# Fitting a nanobody to a helix and its neighbouring loops

How can a binder cover nonpolar side chains while accommodating the arginines and exposed backbone groups around them? That is the problem posed by this site on the bacterial UPF0102 protein A2Y95_13105.

Target sequence: MRRRTGATGEALARRALEREGYRVLSCNYRCRYGEVDLVAEERGIIAFVEVKTRRGGAFGLPALAVTRAKRGRMIRVALHYLATNRLTGVTARFDVVSVIASSEGWKVEILRNAFSVEEGG

Starting nanobody (VHH): QVQLQESGGGLVQAGGSLRLSCAASGSISSFNYLGWYRQAPGKQRELVAVIIEGEPDYADSVKGRFTISRDNAKNTVYLQMDSLRPEDTAVYYCNAARLGYTYYDYWGQGTQVTVSS

Computed backbone of the complex, before any changes:
Amino acid sequence: MRRRTGATGEALARRALEREGYRVLSCNYRCRYGEVDLVAEERGIIAFVEVKTRRGGAFGLPALAVTRAKRGRMIRVALHYLATNRLTGVTARFDVVSVIASSEGWKVEILRNAFSVEEGG
Amino acid sequence: QVQLQESGGGLVQAGGSLRLSCAASGSISSFNYLGWYRQAPGKQRELVAVIIEGEPDYADSVKGRFTISRDNAKNTVYLQMDSLRPEDTAVYYCNAARLGYTYYDYWGQGTQVTVSS
């Protein structure tokens, strides 16, 4: 069973990113290694974006954390994207967008560079 | 800079086997993308096999016949090619890439594989 609440959150995330100067290159990029919610470009940097939709107020959890398993999947998808598009020499980054639903509407937070690829890892 | 050199290509009859080697001038342990591509005359270069973050994957046309592997101690990537077919005839290229903040890739010069019927 798969809910589509993420589709509303992804649309809000895209709009917020565009307001911040990102250019969205792909939505729901999929390959054999997994999926990334958004691929975007900001000032020459390719950002691979995880969108997290949450309900506010009821949950005091860190909204922006990406699990180790999800980080691994995002890195493999990013490598697939960069190699397939022959993007040698570009800087890549992993961003998180938190979309928080509340009684007053939607609040969107952008965390640039939420995690990095560890060397030797 | 890392240099990549392929070897092991040649002429082989259909149904035969070849093992390609790709020797790197430096350590491959830090690369999180290792792959083999091929290009037949008049066609675009295509991915044959890849290891991304230690997980191998293959093009559908070679799955079950080709095996990619790596030997970090020898700084070498291999492509074992079994049950070869005339359509496998191509120049095969080794590719290695690293993603940290910046994505860099390196390519070999290629080795010819010719499969006769």

Nothing here is measured: the structures are predicted, and each outcome comes from the model's score for the interface. Numbering is sequential along each chain and follows no antibody scheme. Changes are always in the binder, and the residues they touch are the target's. Each variant is built on and compared with the reference, the best design so far.

## The helix face and the adjoining loop

The first change, N32->D, replaces a CDR1 asparagine resting against L79 of the target helix. Predicted binding is greatly reduced, and the model cannot place the binder reliably. The two side chains are similar in size, so the likely cost is a charge beside leucine.

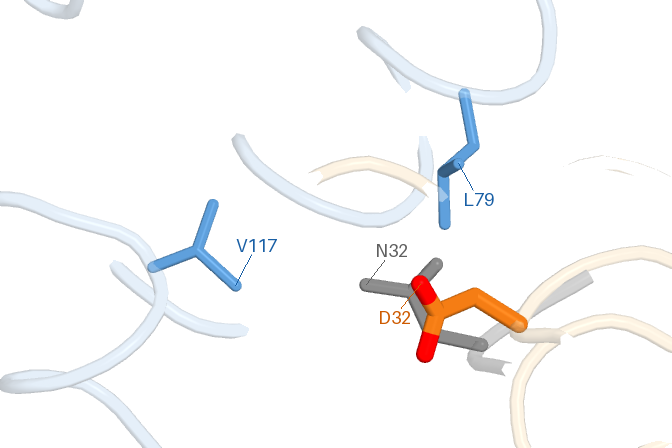
N32->D near target L79 and V117, with the old side chain gray, the new one orange and target residues blue. Dashes in these pictures mark polar contacts in a single prediction; the description keeps to bonds found in a majority of the models.

L99->W/T102->F alters CDR3, where L99 nestles among target L79, L82, F94 and V117, and T102 touches G89. This variant is far inferior by the score. No dependable complex emerges; tryptophan may be too large for the leucine's niche.

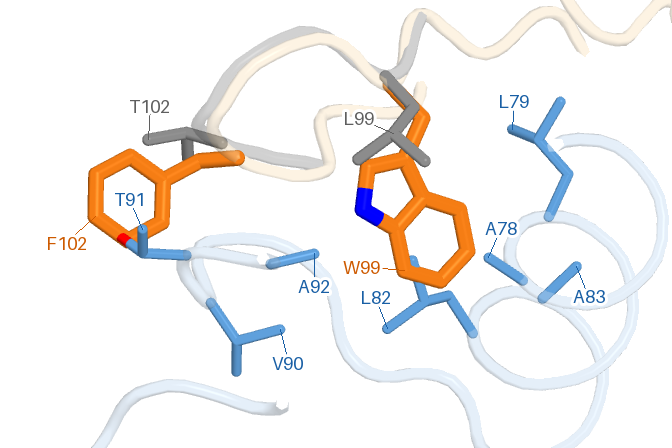
L99->W/T102->F laid onto the reference pose, near target L79, L82 and T91.

L99->F/Y104->L puts a smaller ring in that niche and replaces a tyrosine lying against target G89. It is predicted to bind much more weakly. Its placement is uncertain, and although crowding at 99 is plausible, either change could be responsible.

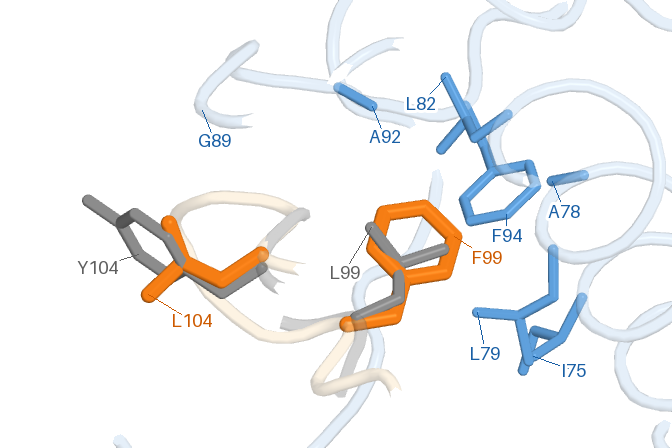
L99->F/Y104->L with target L79, L82, G89 and F94.

V50->F/I52->E/Y103->V spans two binder loops. V50 touches target Y33, I52 meets target Y33, R76 and L79, and Y103 covers L79, L82, A83, L87 and T88 while pairing its backbone with G89 and V90. By the model, binding is far less likely. Lost nonpolar contact may contribute, but there is no trustworthy structure to check.

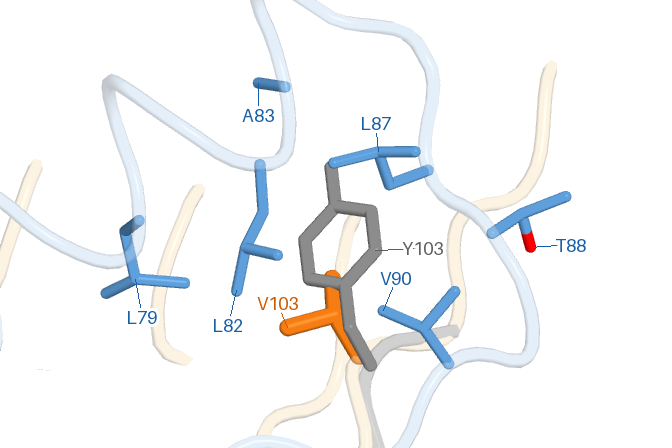
Y103->V laid onto the reference pose, among target L79, L82, A83 and L87.

T102->F now appears alone, at the threonine beside target G89. Predicted binding is essentially unchanged, and the starting design remains the reference. The ring reaches target T91, while binder Y103 loses contact with L79 and A83, perhaps an even trade. This points to tryptophan as the problem in L99->W/T102->F.

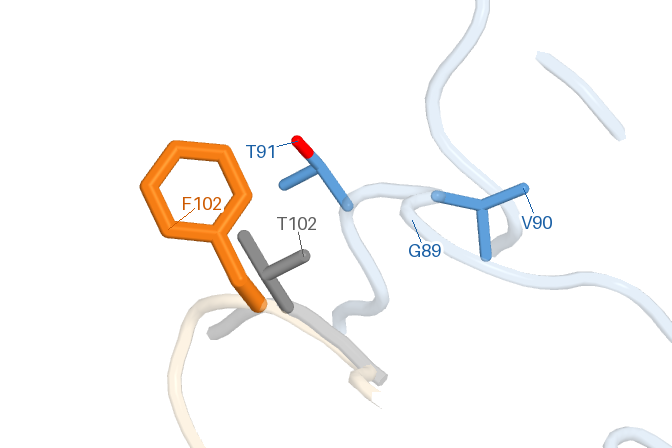
T102->F beside target G89, V90 and T91.

N32->D/L99->Y/D105->S changes two neighbours of target L79 and an aspartate that hydrogen bonds to T88. The combination is predicted to impair binding severely, and no convincing arrangement is found. N32->D alone could account for that, so little is learned about the other two.

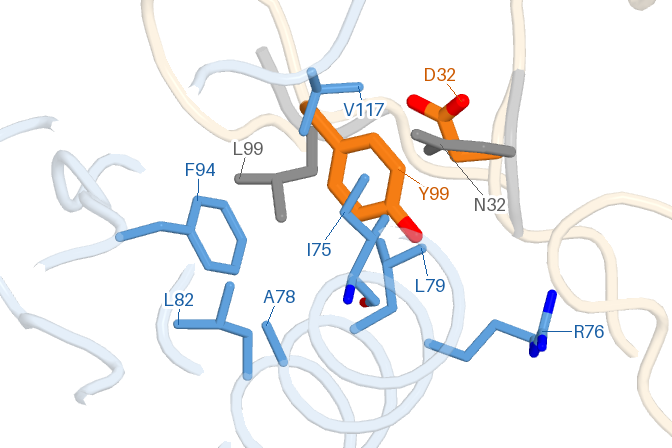
L99->Y and N32->D laid onto the reference pose, near target L79, L82, F94 and V117.

## Around the target's arginines

I52->D puts a carboxylate where isoleucine meets target Y33, R76 and L79. The variant is inferior by the score. D52 forms a salt bridge with R76 but gives up the isoleucine's packing, which suggests that the ion pair does not repay the lost nonpolar contact.

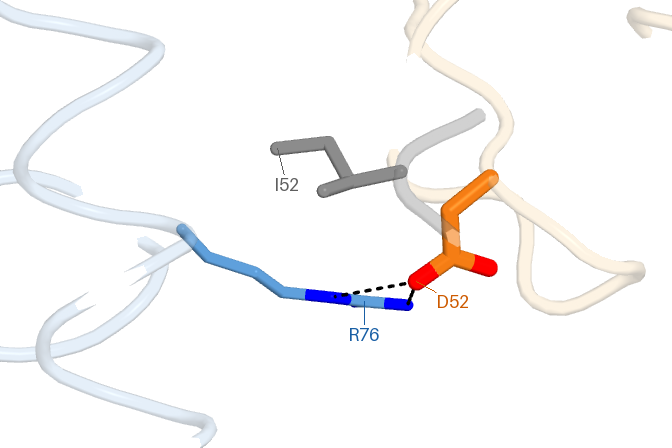
I52->D beside target R76, with the old binder laid onto the new pose.

D105->E adds one methylene to the acid hydrogen bonded to target T88. Predicted binding is greatly improved, and this variant becomes the reference. E105 keeps a backbone hydrogen bond to T88 and trades the other hydrogen bond for packing against it. The longer acid may sit better near target R86, but these modest contact differences do not explain so large a gain.

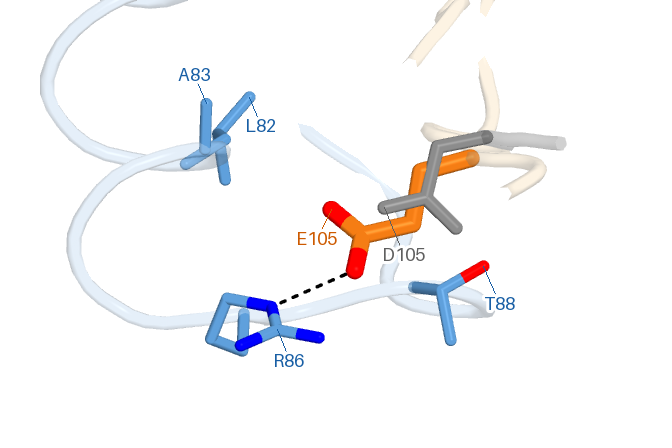
D105->E with target L82, A83, R86 and T88.

D57->E/G100->W lengthens an acid that touches target Y33 and forms a salt bridge with R32, and enlarges a glycine that only grazes V117. The pair is far inferior by the score. E57 keeps its partners and W100 lies against V117 and E119, so the contacts offer no clear explanation. Strain from either larger residue is possible.

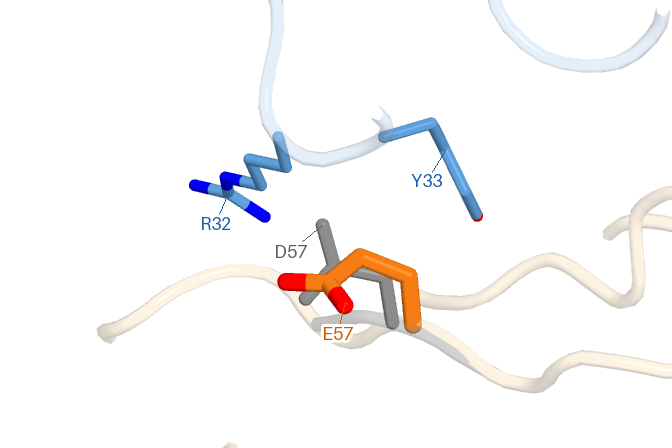
D57->E beside target R32 and Y33.

## CDR3 at the end of the helix

Y103->F/Y104->F removes the hydroxyls from the ring covering the helix end and the ring beside target G89. Predicted binding stays about level, so neither change is kept. Both rings retain their contacts, suggesting that the hydroxyls contribute little.

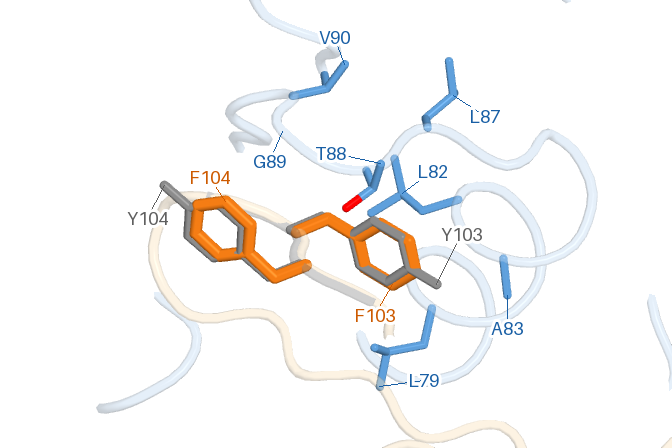
Y103->F/Y104->F with target L79, L82, A83, L87 and G89.

L99->S/Y103->L shrinks two side chains that share target L79 and L82. The model rates this variant much less likely to bind and settles on no reliable pose. Too little of the nonpolar patch is probably covered, though the two effects cannot be separated.

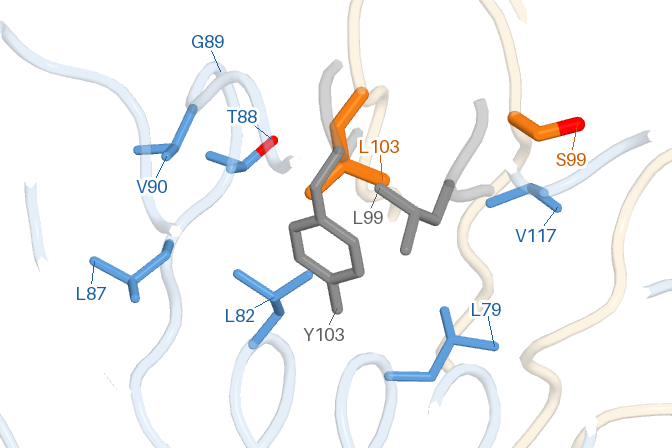
L99->S/Y103->L laid onto the reference pose, near target L79, L82, L87 and V117.

E105->I swaps the glutamate against target T88 for a branched hydrocarbon. Predicted binding falls sharply, leaving the binder's position in doubt. With target R86 nearby, this spot seems to suit a flexible acid.

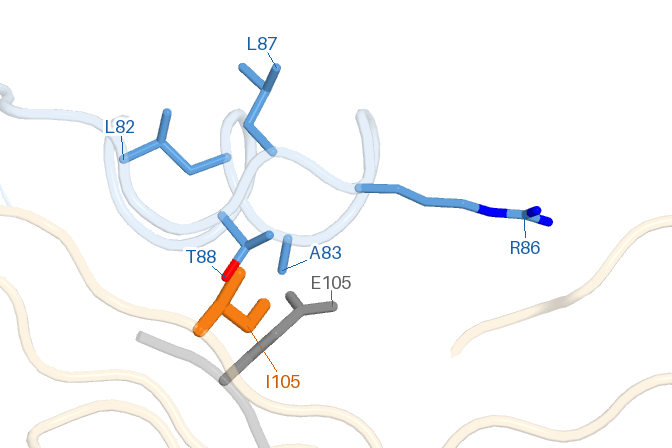
E105->I near target R86, L87 and T88.

G100->L/Y103->F gives a side chain to the glycine skimming target V117 and removes the hydroxyl from the ring over L82 and A83. The variant is predicted to bind more tightly, and both changes join E105 in the reference. L100 contacts V117 and E119, while F103 preserves the tyrosine's contacts. The added leucine surface is a plausible reason, though neither change is tested alone.

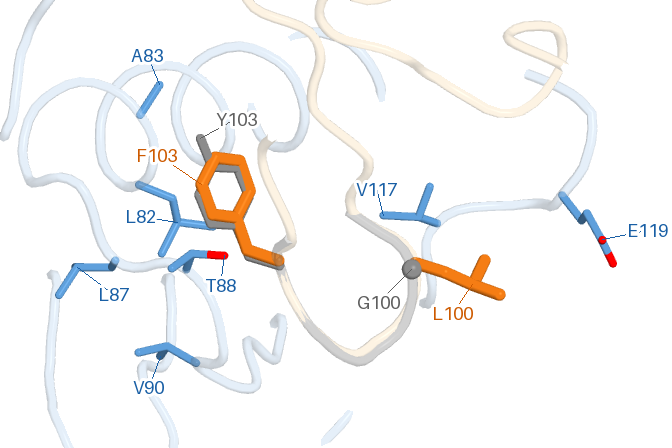
G100->L/Y103->F with target L82, A83, L87, V117 and E119.

## CDR2 between the loop and the helix

D57->V/Y58->E/F103->I comes next. D57 has a salt bridge to target R32 and a hydrogen bond to target Y33, Y58 has a backbone hydrogen bond to R32, and F103 covers the helix end. The result is far inferior by the score, with no credible pose. Losing the ring at 103 would fit the earlier valine and leucine results, but each of those also carries other changes.

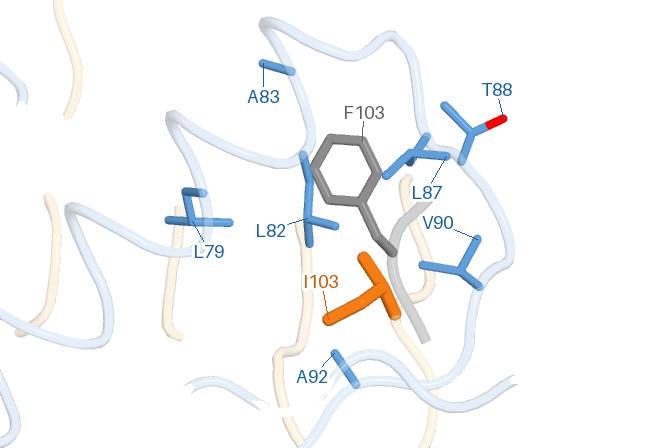
F103->I among target L79, L82, A83, L87 and V90.

N32->Q/E53->I lengthens the amide beside target L79 and replaces an acid lying on I75 and R76. Predicted binding is reduced. Q32 still touches L79, and I53 adds contact with L79 and a backbone hydrogen bond to R76. However, binder L99, L100 and Y104 lose touch with target L79, E119 and G89 respectively, which may outweigh the local gain.

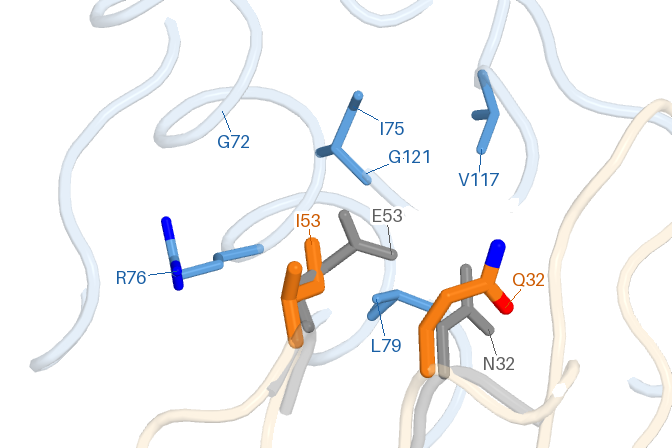
N32->Q/E53->I with target G72, I75, R76 and L79.

N32->Q/E53->I/D57->S repeats that pair and also replaces the aspartate bonded to target R32 and Y33. This variant is superior by the score and becomes the reference. Q32 and I53 make the contacts just described, and S57 rests against target R32 and Y33 without the salt bridge. Binder L99 and L100 lose the same contacts as before, but Y104 stays on G89 and V50 gains contact with target Y33.

Only D57->S separates this variant from the previous one, so serine makes the difference in this background. A small polar residue may let CDR2 settle more comfortably.

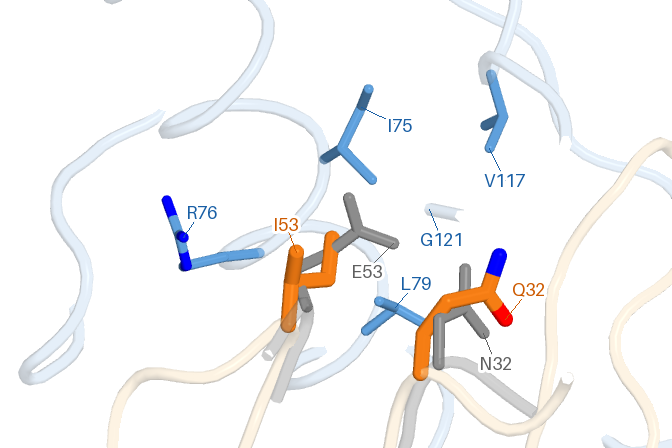
N32->Q and E53->I with target I75, R76, L79 and V117.

## The whole interface

The best design overall carries N32->Q/E53->I/D57->S/G100->L/Y103->F/D105->E. It is predicted to bind much more tightly than the start, and its interface is modelled with confidence.

Final sequence: QVQLQESGGGLVQAGGSLRLSCAASGSISSFQYLGWYRQAPGKQRELVAVIIIGEPSYADSVKGRFTISRDNAKNTVYLQMDSLRPEDTAVYYCNAARLLYTFYEYWGQGTQVTVSS

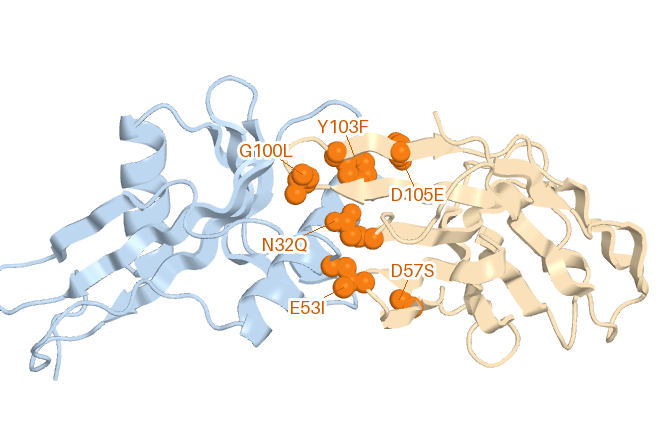
The final complex, with the target pale blue, the binder pale orange and the changed side chains as orange spheres.

The predictions favor a nonpolar core over target L79, L82 and A83, built from binder I52, L99 and an aromatic ring at 103, whose hydroxyl appears dispensable. Beside this core, the backbones of binder 101 and 103 pair with target A92, G89 and V90. At binder 105 they favor glutamate over aspartate or isoleucine; in the final model it bonds to target T88 and forms a salt bridge with R86.

At the binder's rim, the preferences hold as combinations: L100 with F103, and Q32 with I53 when accompanied by S57. The predictions argue against aspartate at 32 or 52, next to target L79. Less certainly, since the changes come in groups, they also disfavor an aromatic residue or serine at 99, a nonaromatic residue at 103, and E57 with W100.